Client: The target is the anaphase-promoting complex subunit 4 WD40 domain-containing protein from Eutrema salsugineum: MATLDSGTTCSSWNHSGHRLATGSLDGILSVYDSPVPSSSSSSSFTCTSKVRVSESSVAKIVWLPSEYGDAVACICEDGSLSIWEEVSEDTHALEWKSCKSIKNQSSQVLDVQFGVSRKSLKMVAAYSDGYLRVFELLNPLELKNWQLQVAYSYTTSLTSRL

The starting nanobody, numbered sequentially, is: DVQLVESGGGLVQPGGSLRLSCAASGDISSINLMGWYRQAPGKQRELVATISSRGIINYADSVKGRFTISRDNAKNTVYLQMNSLRPEDTAVYYCNAVKQKEDFTLKDYWGQGTLVTVSS

Here is the predicted structure of the unmutated complex.
Amino acid sequence: MATLDSGTTCSSWNHSGHRLATGSLDGILSVYDSPVPSSSSSSSFTCTSKVRVSESSVAKIVWLPSEYGDAVACICEDGSLSIWEEVSEDTHALEWKSCKSIKNQSSQVLDVQFGVSRKSLKMVAAYSDGYLRVFELLNPLELKNWQLQVAYSYTTSLTSRL
Amino acid sequence: DVQLVESGGGLVQPGGSLRLSCAASGDISSINLMGWYRQAPGKQRELVATISSRGIINYADSVKGRFTISRDNAKNTVYLQMNSLRPEDTAVYYCNAVKQKEDFTLKDYWGQGTLVTVSS
């Protein structure tokens, strides 16, 4: 099994279990691939990519559904959220590119989950202000344009304990 | 800046109806979601209904089938038609508008609220 960097703060396996994404204290996303041939468990995967996604620590990484390629959402300690995907432009080189990236505002993103509903990709984001917000990907071929559709309260209230 | 002004609140008997209006003004070009929230005395504010700029609607379970949210884009106005009102619908109703800035950064705007009292 390969050794992870000492600054690693979070990790997430993709759906197939062949790729591991890690985040670091200094805002680096690292991706490791598991080779197909049997090898010792200490050498079962190799770091194939590193990219800076933030100036702040990466708090959480969530893979998008595999139908949408190899892509992750990164949540950082500054409360920001960004979407990154592995692309192969008109070369053989693979790289991770930001589809969107912004600094935190007054309300921070704490967690995300993805789901497919009625053939569209949805992202549910939990915000520090006590609401879940659902975004829909407008173009399934590009991970760039997400539209806020609905909000739900997740803050504890008198009606929530039945 | 966005300004929201609610109207249409009042006193009504159980089973009655009211229609709330929320007029938006100011810098309204990038508002993606509007909605209604309510706060009963001693309780936390709760979501009632939302409507997106594309017309996607969501209702709280407690009001589904009784309340209808709609949007008049020409007047920049959102309405809440409240039918079959119950005493538990008594609350101050607040209009909300959400600008979606680039990516997932949001800015919320709130009205001053309009009181709805359902009492026999």

Consultant: All structures and binding effects here are computed, not measured.

Client: Would the N32Y/F104R mutant bind weaker than the starting design, or stronger?

Consultant: Much weaker, by prediction, with no reliable pose. Binder Asn32 only grazes the target, but Phe104 in CDR3 nestles among target Leu81, Ile83, Met123, Phe135 and Trp146. A charged arginine probably suits that hydrophobic pocket poorly, though the tyrosine may contribute.

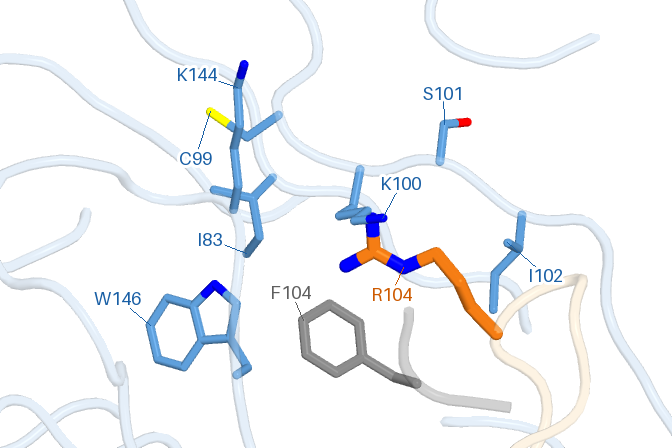
F104R laid onto the starting pose near target Ile83, Ile102 and Trp146, with the old side chain gray, the new orange and target residues blue. These views use one predicted model apiece and draw its polar contacts as dashes; the discussion ignores those that don't recur across predictions.

Client: Does the nanobody bind better with E102D and T105L?

Consultant: Yes, better in the model, so this becomes the current lead. In CDR3, the shorter Asp102 keeps the salt bridge to target Lys100 and adds packing against target Ile102. Binder Leu105 trades threonine's contact with target Gln105 for target Ile102 and Asn104. Closer nonpolar packing may explain the gain, but neither substitution is isolated.

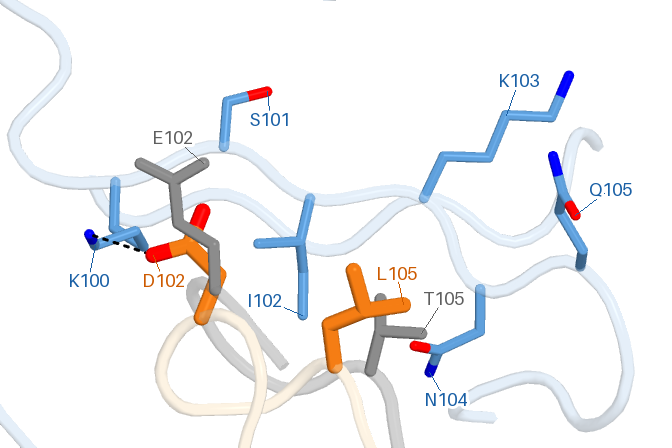
E102D and T105L beside target Lys100, Ile102, Asn104 and Gln105.

Client: Do S53N and L106I leave the target bound more firmly?

Consultant: No, far less firmly, the prediction says. Binder Asn53 gains a hydrogen bond to target Gln147, and Ile106 retains leucine's partners, target Tyr127, Arg133 and Phe135. However, framework Leu47 loses target Tyr131 and Ala151, and binder Asn32 loses its packing on Gln147. The nanobody may sit differently, although the local contacts don't explain why.

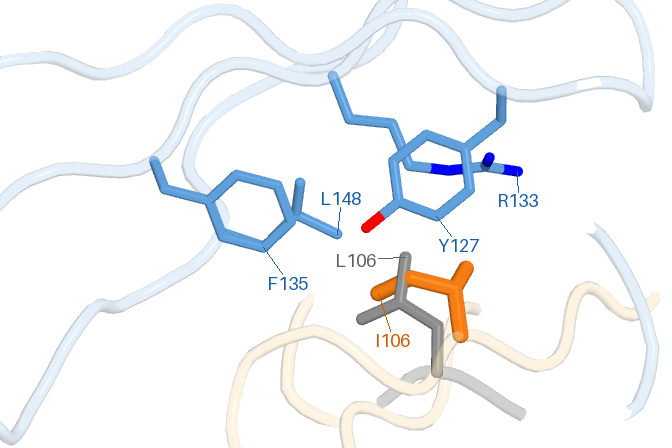
L106I with target Tyr127, Arg133 and Phe135.

Client: Are N32T and D102Q expected to enhance affinity or reduce it?

Consultant: They are expected to reduce it sharply. Binder Thr32 still touches target Gln147 but lacks asparagine's hydrogen bond. Neutral Gln102 cannot form the salt bridge to target Lys100, and neighboring Asp103 loses its own bridge to that lysine. Lost charge pairing is a plausible cause.

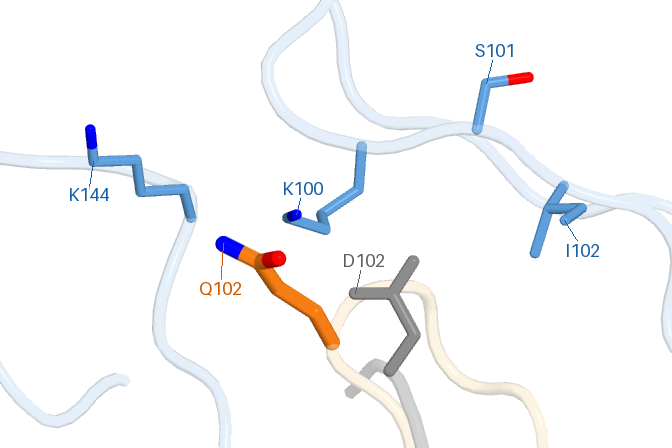
D102Q near target Lys100 and Ile102.

Client: Do N58Y and L105S improve complementarity?

Consultant: No, predicted binding worsens. In CDR2, Tyr58 still lies against target Val150 and Tyr152 but lacks asparagine's hydrogen bond to the Ala151 backbone. Binder Ser105 exchanges packing on target Ile102 and Asn104 for a hydrogen bond to the target's Lys103 backbone, which apparently doesn't offset the losses.

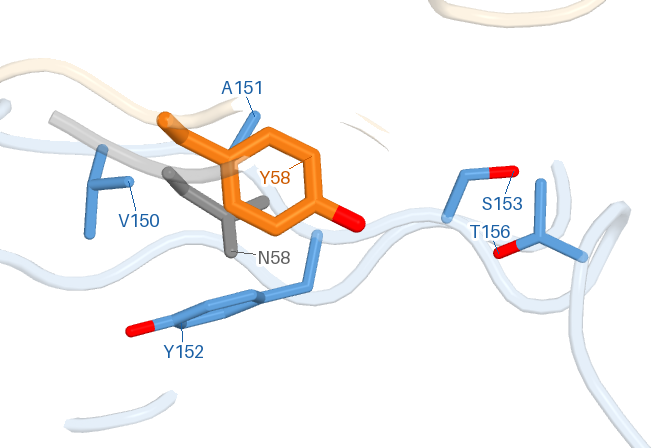
N58Y beside target Val150, Ala151 and Tyr152.

Client: Would I56H and V98K be worth keeping?

Consultant: No, modelled binding declines steeply, and no convincing complex emerges. In the current lead, binder Ile56 rests on target Gln149, and Val98 on target Leu148. Both replacements are more polar, and the lysine could be repelled by nearby target Arg133.

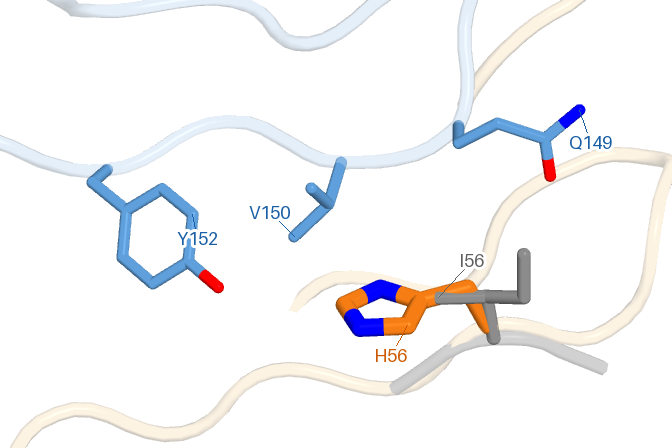
I56H laid onto the current lead's pose near target Gln149, Val150 and Tyr152.

Client: Would T50K/S52L bind weaker than the current lead, or stronger?

Consultant: Far weaker, most likely, as the model cannot place it confidently. These small CDR2 residues face a target strand: Thr50 skims Val150 and Ala151, while Ser52 meets Gln149. Larger side chains may not fit.

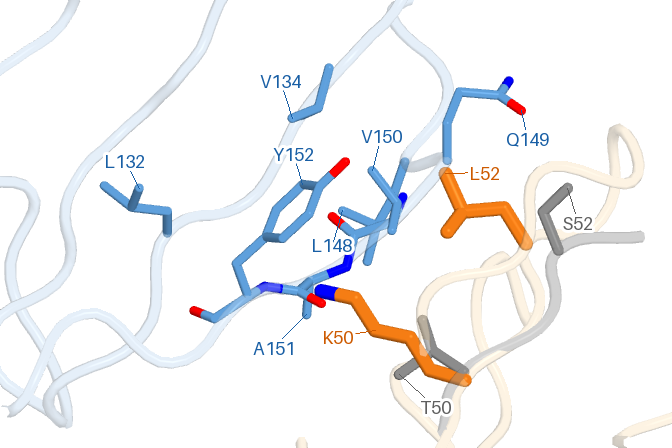
T50K and S52L laid onto the current lead's pose along target Gln149, Val150 and Ala151.

Client: Is binding better with V98E and D108L?

Consultant: Yes, it is predicted to be much better, and both substitutions enter the current lead. Binder Glu98 keeps valine's contact with target Leu148 and forms a salt bridge with target Arg133. Binder Asp108 previously paired with that arginine, but sat close to the like-charged target Asp129; Leu108 hardly meets either. Relocating the acid plausibly preserves the attraction while relieving repulsion. Binder Phe104 and Leu106 also gain backbone hydrogen bonds to target Asn104.

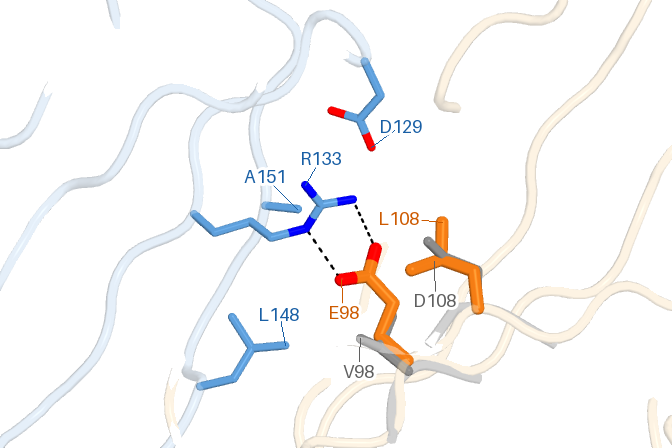
V98E and D108L with target Asp129, Arg133 and Leu148.

Client: Do N58D and L105H hold the target more firmly?

Consultant: No, the predicted hold is much looser, and the pose is uncertain. Aspartate replaces the amide of binder Asn58, which bonds to the target's Ala151 backbone, with a charged group that cannot donate a hydrogen bond. Histidine puts a polar ring where binder Leu105 meets target Ile102. Either could be responsible.

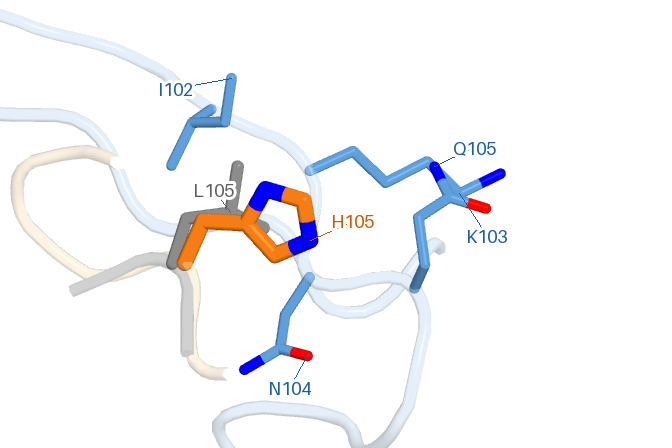
L105H near target Ile102 and Asn104.

Client: Should R54L and D103T enhance affinity or reduce it?

Consultant: A large reduction is expected. In CDR2, Leu54 touches target Gln147 but forfeits arginine's hydrogen bond to it and the salt bridge to target Glu136. Binder Thr103 keeps only packing on target Trp146, losing aspartate's bridge to Lys100 and hydrogen bonds to the Asn145 and Trp146 backbone. Two polar anchors disappear together.

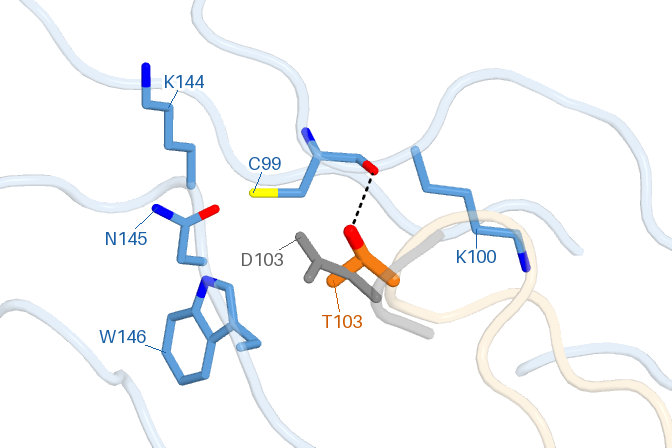
D103T among target Lys100, Asn145 and Trp146.

Client: Do L33W and L105S make a better fit?

Consultant: No, computed binding worsens greatly, without a dependable pose. Leu33 in CDR1 fits against target Leu148, Val150 and Ala151, where tryptophan may be too bulky. Serine also removes binder Leu105's hydrophobic side chain.

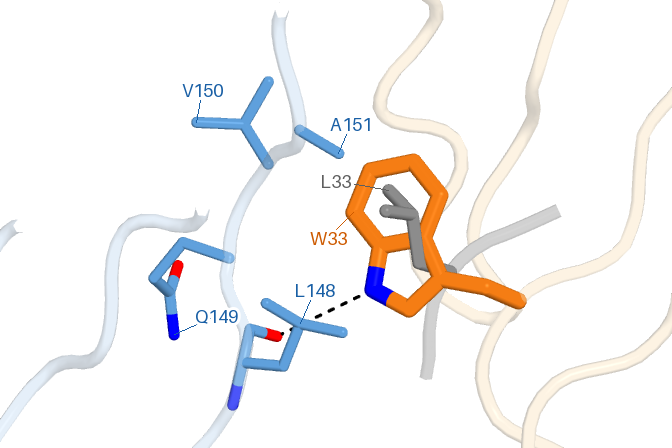
L33W against target Leu148, Val150 and Ala151.

Client: Are L105R and L108M worth adopting?

Consultant: No, predicted binding declines. Binder Met108, like leucine, makes little contact with target Asp129 or Arg133. Arg105 still reaches target Asn104 but loses Ile102, making it the likelier cause.

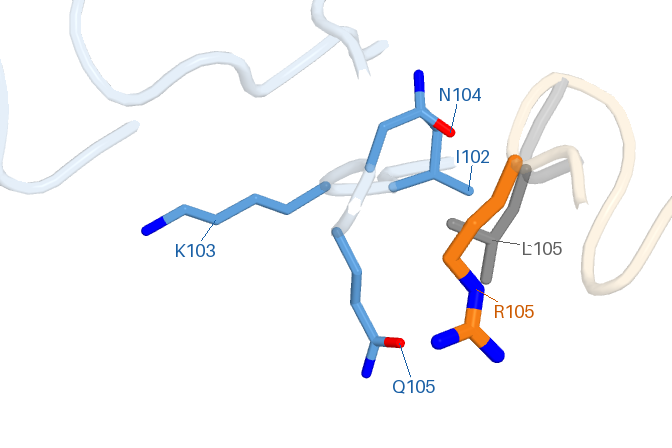
L105R beside target Ile102 and Asn104.

Client: Would R54N/L105G bind weaker or stronger?

Consultant: Weaker, according to the prediction. Binder Asn54 is short and neutral, losing the bonds to target Glu136 and Gln147. Gly105 has no side chain to lay against target Ile102, and its neighbors' backbone hydrogen bonds to target Asn104 vanish, perhaps because the loop loosens.

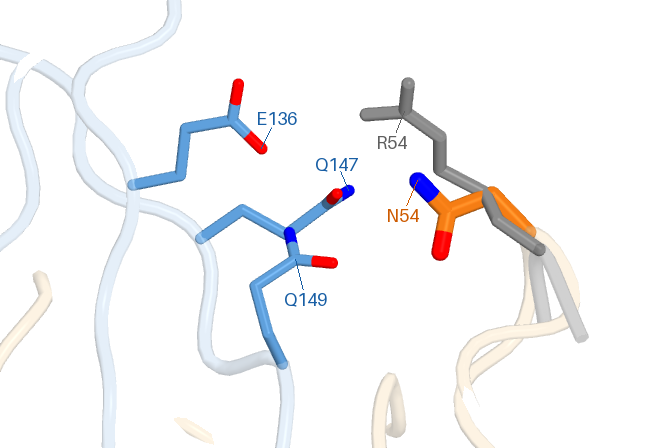
R54N near target Glu136, Gln147 and Gln149.

Client: Does the nanobody bind better with I56V and D102Y?

Consultant: No, far worse in the model, which finds no trustworthy arrangement. Valine shortens the binder side chain resting on target Gln149. Tyrosine removes the acid facing target Lys100 and adds bulk, probably the more disruptive change.

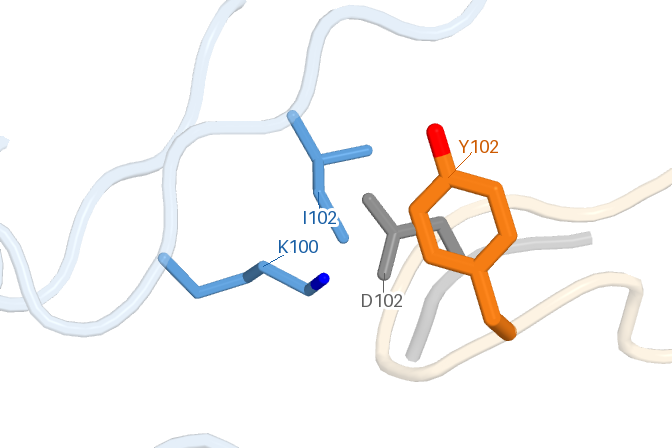
D102Y with target Lys100 and Ile102.

Client: Is the target bound more firmly with D103Y and F104H?

Consultant: No, much less firmly by prediction, and the binding mode is unresolved. Tyrosine removes binder Asp103's charge, which pairs with target Lys100. Histidine offers a smaller, more polar ring to the hydrophobic pocket that binder Phe104 fills. Their separate costs are unknown.

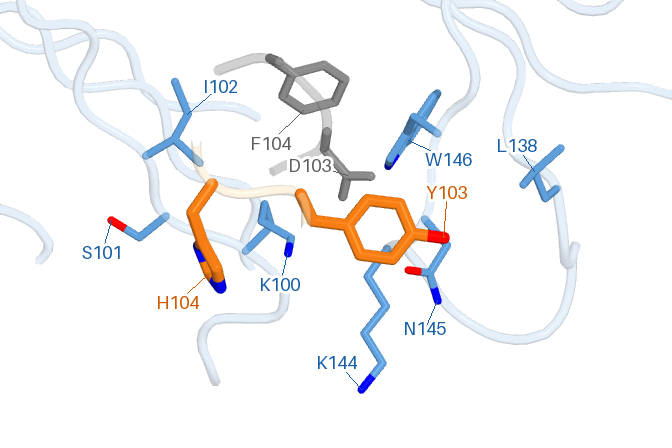
D103Y and F104H laid onto the current lead's pose near target Lys100, Ile102, Asn145 and Trp146.

Client: Are N58I and L105G expected to enhance affinity or reduce it?

Consultant: They are expected to reduce it greatly. Binder Ile58 preserves packing on target Val150 and Tyr152 but cannot hydrogen-bond to the Ala151 backbone. Gly105 again gives up leucine's packing, and binder Asp102 loses its bridge to target Lys100.

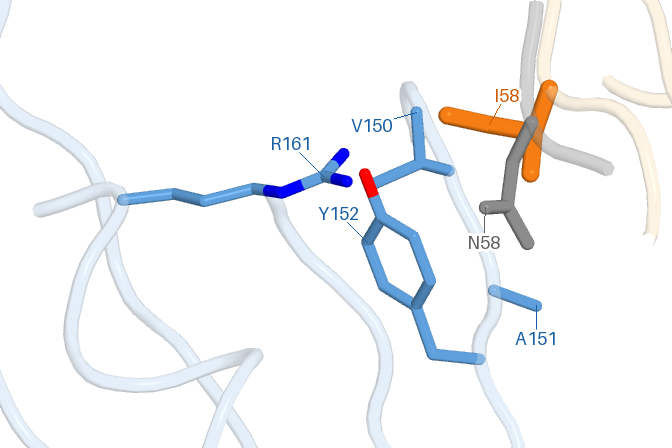
N58I beside target Val150, Ala151 and Tyr152.

Client: Which design comes out best overall?

Consultant: The one carrying V98E, E102D, T105L and D108L, which has a confidently modelled interface and far better predicted binding than the start: DVQLVESGGGLVQPGGSLRLSCAASGDISSINLMGWYRQAPGKQRELVATISSRGIINYADSVKGRFTISRDNAKNTVYLQMNSLRPEDTAVYYCNAEKQKDDFLLKLYWGQGTLVTVSS

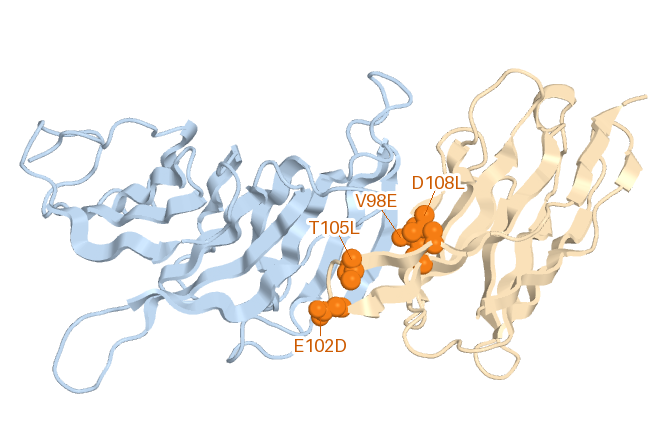
The final complex, with the target pale blue, the nanobody pale orange and side chains that differ from the start as orange spheres.

Client: What does this target want from a binder?

Consultant: Because the substitutions come in pairs, individual preferences are inferences. In CDR3, the predictions favor Phe104 in the hydrophobic pocket, Leu105 against target Ile102, and Leu106 against target Tyr127, Arg133 and Phe135. They favor acids at binder positions 102 and 103 for target Lys100, and at 98 for target Arg133, with a neutral residue at 108 near target Asp129.

Along the target strand from Trp146 to Tyr152, they favor binder Leu33 and Ile56 for packing, and Asn58 and the unvaried Gln100 for hydrogen bonds to the backbone. Binder Arg54 supplies a positive partner for target Glu136.

They argue against bulk at binder positions 33, 50 and 52, positive charge at 98, polar side chains at 104 and 105, glycine at 105, and any loss of those salt bridges.